Substitutions in a minibinder against a Pontibacter lipocalin-like protein

The target is a lipocalin-like domain-containing protein from Pontibacter.

Target sequence: MKKHTLLYFLFLTLCCAAFTSCGDDDDDDVSPNVSLLTNGEWTGSAIYYMGQNVTDDILAEDGFDFSKYTSNFERDGTYIDHYDDAPVVDGTWEYANNERVILFDEGTRGEHQVVISLLNENELHYVQDGLEYRFERN

Starting binder sequence: NEEEMSEKSFPAQAFIFRRAKVMVENGKELPDSLIKFLKKLLKRMKIYMKKNPGSPVVQKFKPLVEYLEKYLEEKD

Folding the sequences together gives this model.
């Protein structure tokens, strides 16, 4: 059993329990993973490549400071990202593959996806193109 | 070579390029500060692509790079 596997199991169980204990919440038809993704701003914290933190290398080589990247998801299926306080993109998101995938801008020429590797109250990690992008909740 | 991208840098640069493409596809203008940043990245990506034309990662992202190159050339 990997720590991430146990965390996902506990996460799903905790979200179900929180769902039943939150009697004045938003209609009870929102899944726990939707609540987690949409409950605040995500700020870039690290980029990993082949198990190594490469955040500083990418900053030094490319001038891309991932700590200045933010992502906000809304329950209505919209999202917006900023870099260094400038808007980079806004569009639509939805879960796919049993909420393991975020599908961006489905049905458009800009459609793409990421694979979630961790989502909890404090952290969002996802993988795209062989890199893992890690975010922390503001 | 100080302008050559490392193996991890090309996909990391594609991260922001892919997202900028969504903005452009939706008919929206990119902010000037982002355009300036993307132009710097594009120069480095083009050098890597010229040196590594048969690379699977280059072939995967070539359409994305060429799309944004065309857009960025129209923004003077």
């Amino acid at each position: 059993m990997k720590k991430h596997t146990l965390l996902y199991f506990l996460f799903l169980t905790l979200c179900c329990a929180a769902f039943t204990s939150c009697g004045d919440d938003d209609d009870d038809d929102v899944s726990p993973n939707v609540s987690l993704l949409t409950n605040g701003e995500w700020t870039g914290s690290a980029i990993y490549y082949m198990g190594q933190n490469v955040t500083d290398d990418i900053l030094a080589e490319d001038g891309f400071d991932f700590s200045k990247y933010t992502s906000n998801f809304e329950r209505d299926g919209t999202y917006i990202d900023h870099y260094d306080d400038a808007p980079v993109v806004d569009g639509t998101w939805e879960y796919a593959n049993n909420e393991r995938v975020i599908l961006f801008d489905e049905g458009t020429r800009g459609e793409h996806q990421v694979v979630i590797s961790l989502l909890n109250e404090n952290e969002l990690h996802y993988v795209q193109d062989g890199l893992e992008y890690r975010f922390e909740r503001n | 070579n100080e302008e050559e991208m490392s193996e991890k840098s090309f996909p990391a640069q594609a991260f922001i390029f892919r997202r900028a493409k969504v903005m452009v596809e939706n008919g929206k203008e990119l902010p000037d500060s982002l355009i300036k940043f993307l132009k710097k990245l594009l120069k480095r990506m083009k050098i890597y692509m010229k040196k590594n034309p048969g690379s699977p990662v280059v072939q995967k992202f070539k359409p994305l790079v060429e799309y944004l190159e065309k857009y960025l050339e129209e923004k003077d």

All structures and outcomes here come from computational prediction, and none was measured in an experiment.

1. The first candidate carried V22Q, in the binder's first helix, where Val22 lay against the target's Val89, Asp105 and Gly110. It ranked far worse than the starting design, which remained the parent. No reliable binding pose emerged, so the new contacts were unknown. A longer, polar side chain probably fitted poorly where a compact nonpolar one had been.

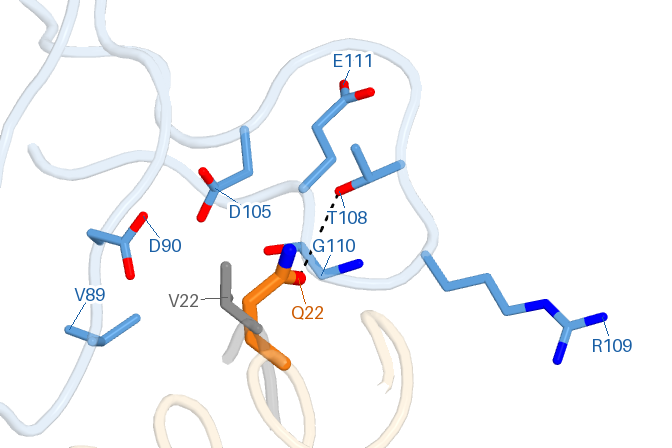
V22Q near the target's Val89, Asp105 and Gly110, with the old side chain gray, the new one orange and target residues blue. Each close-up shows one of several predicted models, with close polar atoms joined by dashes; the text follows the consensus of the predictions, so the two can differ.

2. F15M changed a first-helix residue nestled among the target's Phe64, Phe66, Tyr69, Tyr126 and Tyr133. This candidate scored far below the parent. Methionine still reached Phe66, Tyr69 and Tyr133 but lost Phe64 and Tyr126, and the binder's Ile16 lost contacts too. A flat ring likely filled this aromatic pocket better than a flexible chain.

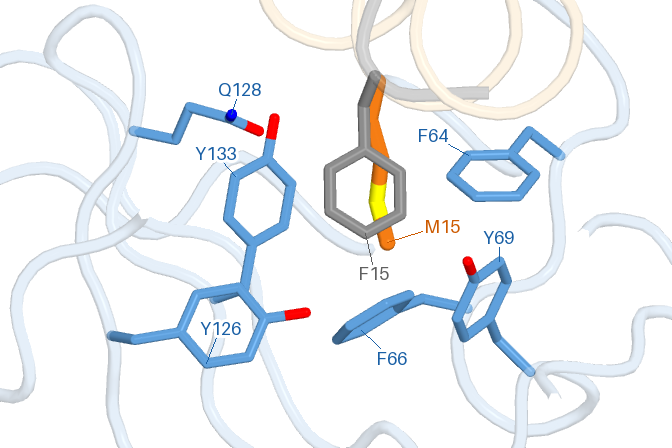
F15M among the target's Phe64, Phe66, Tyr69, Tyr126 and Tyr133.

3. Next came R19K, in the same helix. Arg19 touched the target's Val89 and His112 and hydrogen-bonded to its Gln128. The substitution was expected to hurt badly. Lysine kept Val89, formed a salt bridge with the target's Asp81 and hydrogen-bonded to His112, but no longer bonded to Gln128. Positive charge alone was apparently insufficient, and arginine's reach and broad, flat tip may have mattered.

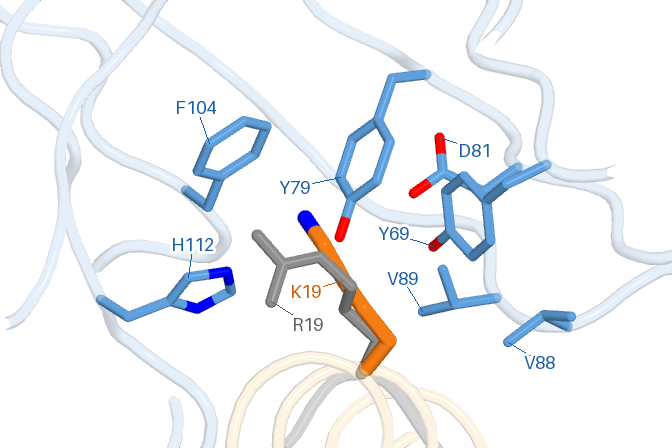
R19K beside the target's Asp81, Val89 and His112.

4. In the binder's second helix, L41Q replaced a leucine resting against the target's Asp62. The candidate ranked far better and became the parent. Gln41 hydrogen-bonded to the backbone of Asp62, and a polar side chain plausibly suited this acidic spot better than a greasy one. Other contacts shifted as well, so that bond may not have been the whole explanation.

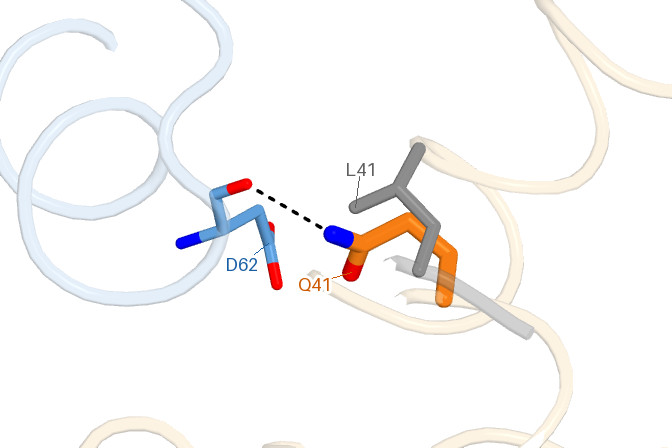
L41Q next to the target's Asp62.

5. E25D shortened a first-helix glutamate that leaned on the target's Arg109. It was predicted to be harmless, with no real gain, and the parent was kept. Asp25 formed a salt bridge with Arg109, suggesting that either acid could partner this loop residue.

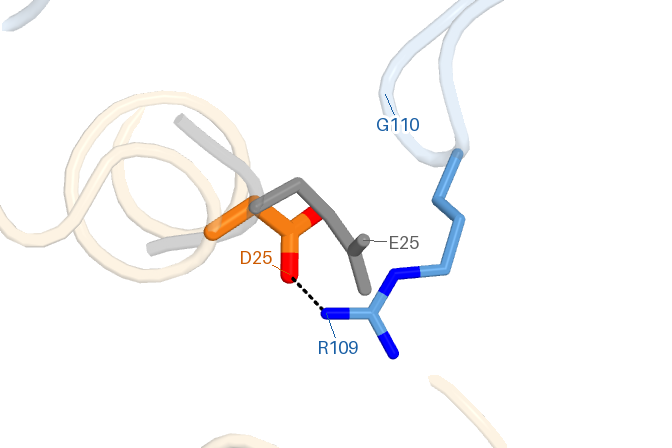
E25D by the target's Arg109 and Gly110.

6. F15M was tried on the Gln41 parent, in which Phe15 contacted the target's Tyr69, Tyr126 and Tyr133. It scored below that parent. Met15 touched the target's Phe66, Tyr69 and Tyr133, again missing Tyr126. Losing on both backgrounds strengthened the inference that the pocket preferred a ring.

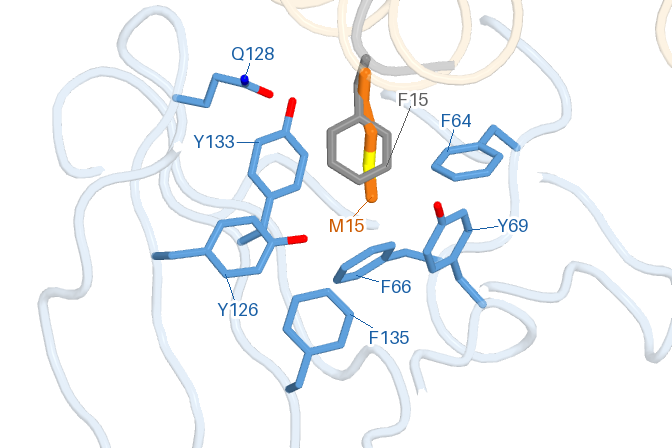
F15M with the target's Phe66, Tyr69, Tyr126 and Tyr133.

7. I16V/R44A altered both the first and second helices. Ile16 touched the target's Phe64, while Arg44 made a salt bridge with the target's Asp62 and a hydrogen bond to the backbone of its Glu61. Together the substitutions were predicted to be harmful. Val16 still met Phe64, but Ala44 had no lasting contact with the target. Losing the arginine's polar interactions was the likelier cause, though neither change was tested alone.

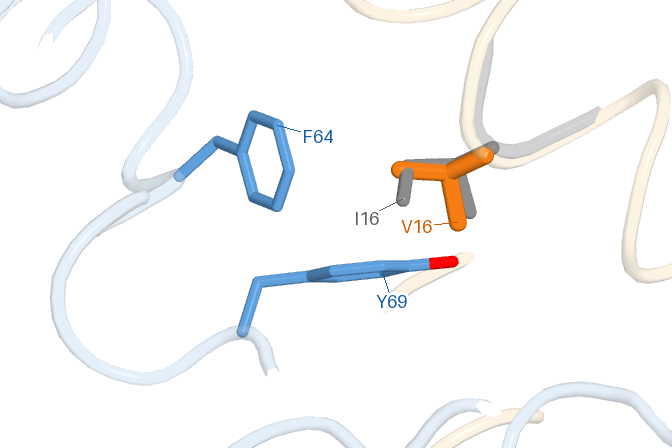
I16V near the target's Phe64 and Tyr69.

8. L34R put a charge on the second helix, where Leu34 only grazed the target's Val88. The candidate ranked far worse. The binder shifted its pose, with Arg34 now against the target's Gln128 and salt-bridged to its Asp129, while the binder's Glu7 and Lys8 lost the target's Tyr49. The new salt bridge seemingly came at the expense of the original fit.

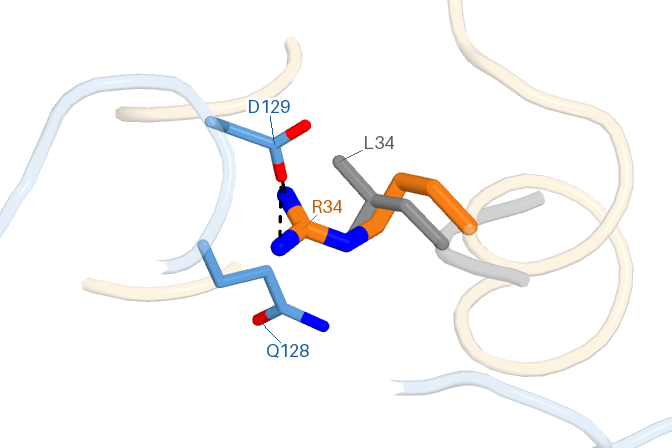
L34R with the target's Gln128 and Asp129, the old binder overlaid on the new pose.

9. P11R/I16V changed two first-helix residues: Pro11, which touched the target's Leu131, and Ile16, which touched its Phe64. The pair scored above the parent and was carried forward. Arg11 kept Leu131, extended to the target's Tyr49 and hydrogen-bonded to the backbone of its Asp129, whereas Val16 only brushed Phe64. The arginine's added reach offered a plausible explanation, as did removing a proline from a helix, but the gain could be assigned only to the pair.

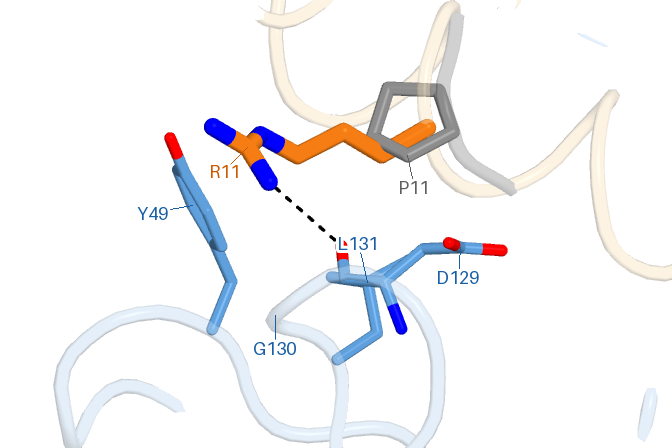
P11R among the target's Tyr49, Asp129, Gly130 and Leu131.

10. V16M lengthened the binder's Val16, which had only a faint contact with the target's Phe64. It ranked level with the parent and was not kept. Met16 reached the target's Phe64, Tyr69 and Val88, but the binder's Ser9, Ala12 and Gln13 lost contacts. Those losses may have offset the fuller packing.

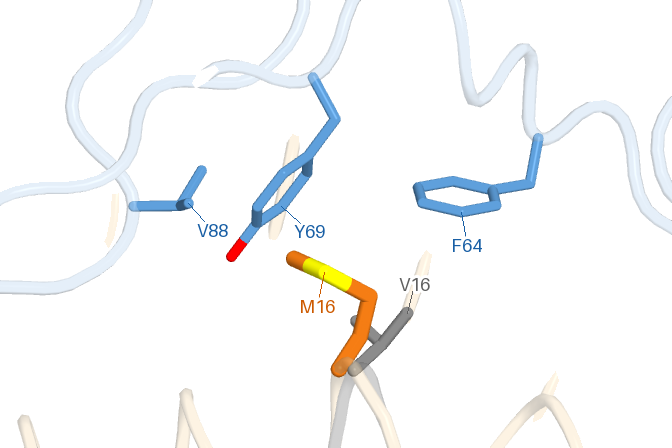
V16M with the target's Phe64, Tyr69 and Val88.

11. K8Y replaced a first-helix lysine that lay along the target's Tyr49, Val54 and Asp57 and formed salt bridges with its Asp57 and Glu61. The change was predicted to be neutral, so the parent stood. Tyr8 kept those neighbors, added the target's Ile58 and hydrogen-bonded to Glu61. Broader packing apparently made up for the lost charge pairing.

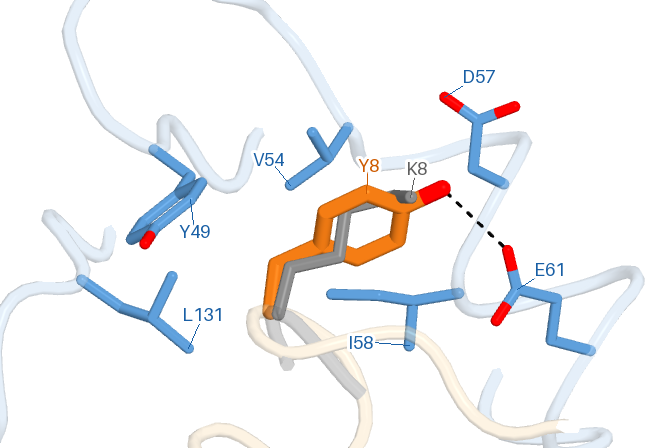
K8Y against the target's Tyr49, Val54, Asp57, Ile58 and Glu61.

12. R19W returned to the binder's Arg19, still touching the target's Val89 and His112 and bonded to its Gln128. This substitution was expected to hurt. Trp19 settled against the target's Phe64, Tyr69, Val88 and Val89 and hydrogen-bonded to Tyr69, abandoning His112 and Gln128. Both lysine and tryptophan had lost the Gln128 bond, hinting that it mattered more than added hydrophobic surface.

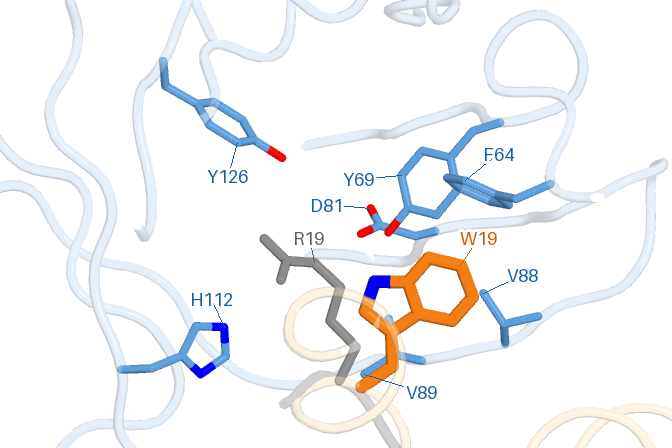
R19W among the target's Phe64, Tyr69, Val88, Val89 and His112.

13. Q41H revisited the second helix, where Gln41 by now only skimmed the target's Asp62. The candidate scored about the same as the parent and was set aside. His41 rested on Asp62 and hydrogen-bonded to its backbone, while the binder's Gln13 lost its hold on that residue. Since glutamine did as well with little contact, the earlier gain may have owed more to removing leucine than to a particular bond.

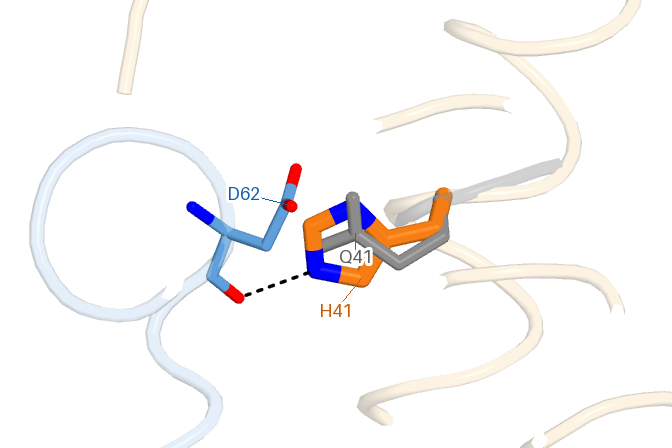
Q41H beside the target's Asp62.

14. E7K reversed a charge near the start of the first helix, where Glu7 made only glancing contact with the target's Tyr49. It ranked neither better nor worse, and the parent was retained. Lys7 was just as loosely engaged with Tyr49, so the position was probably too peripheral for its charge to matter.

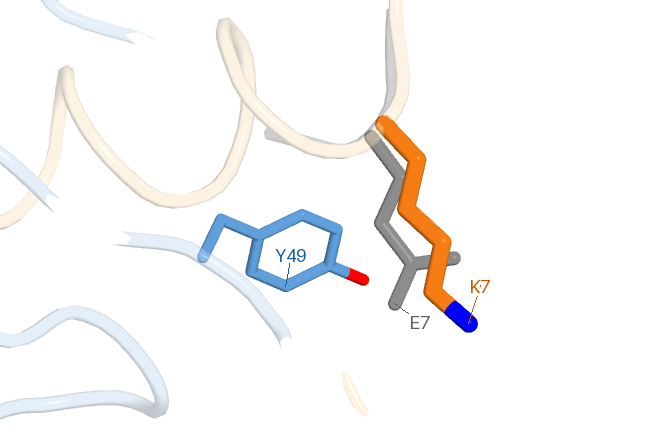
E7K near the target's Tyr49.

15. N26E changed the binder's Asn26, at the far end of that helix, which lightly touched the target's Asp90, Asp105 and Thr108. It was predicted to make no real difference and was left out. Glu26 retained only a faint contact with Thr108, perhaps keeping its charge clear of the aspartates.

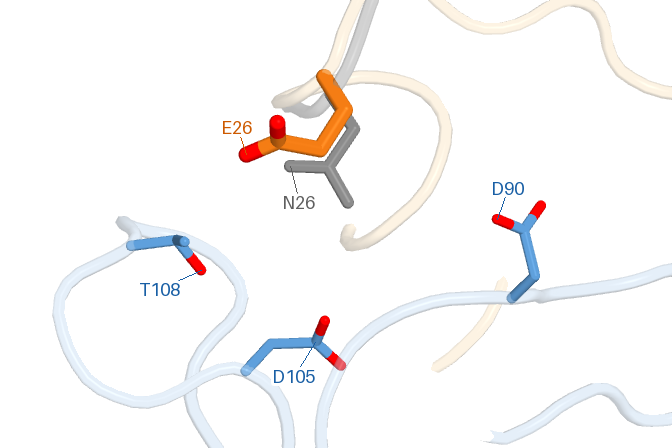
N26E near the target's Asp90, Asp105 and Thr108.

16. K28I replaced a binder loop lysine that lay against the target's Asp90 and formed a salt bridge with it. This candidate scored on a par with the parent, which stayed in place. Ile28 still touched Asp90, and the binder's Asn26 gained hydrogen bonds to the target's Asp105 and Asp90 backbone. Either these compensated or the salt bridge had contributed little.

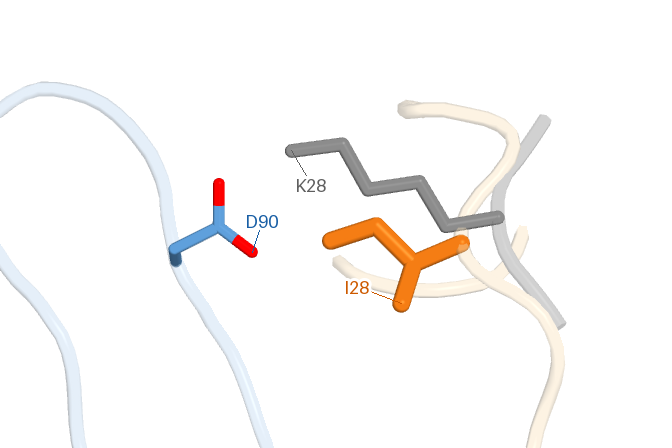
K28I next to the target's Asp90.

The best design was candidate 9, carrying P11R/I16V/L41Q. It ranked far better than the start, and its interface was predicted with confidence.

Final binder sequence: NEEEMSEKSFRAQAFVFRRAKVMVENGKELPDSLIKFLKKQLKRMKIYMKKNPGSPVVQKFKPLVEYLEKYLEEKD

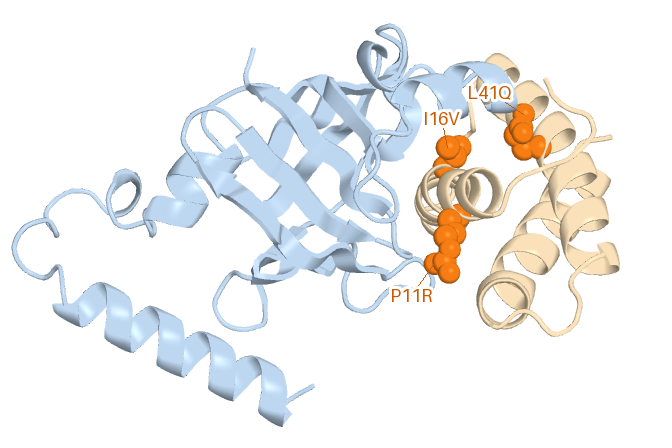
The final complex, with the target pale blue, the binder pale orange and side chains that differ from the start as orange spheres.

Against this target, the predictions favored a first helix anchored by three binder residues. These were an aromatic Phe15 among the target's Phe64, Tyr69, Tyr126 and Tyr133, Arg19 reaching its His112 and Gln128, and a compact, nonpolar Val22 against its Val89 and Gly110. Near the target's acidic Glu61 and Asp62, they favored a polar glutamine or histidine at binder position 41, and probably Arg44. Arginine at binder position 11, spanning the target's Tyr49 and Asp129, was favored in combination with Val16.

Binder positions 7, 8, 16, 25, 26 and 28 each tolerated the single substitution tried, without a predicted gain. The choices to avoid, by these predictions, were methionine at 15, lysine or tryptophan at 19, glutamine at 22, leucine at 41 and arginine at 34. Extra contacts or a new salt bridge did not reliably help when existing interactions were given up to make them.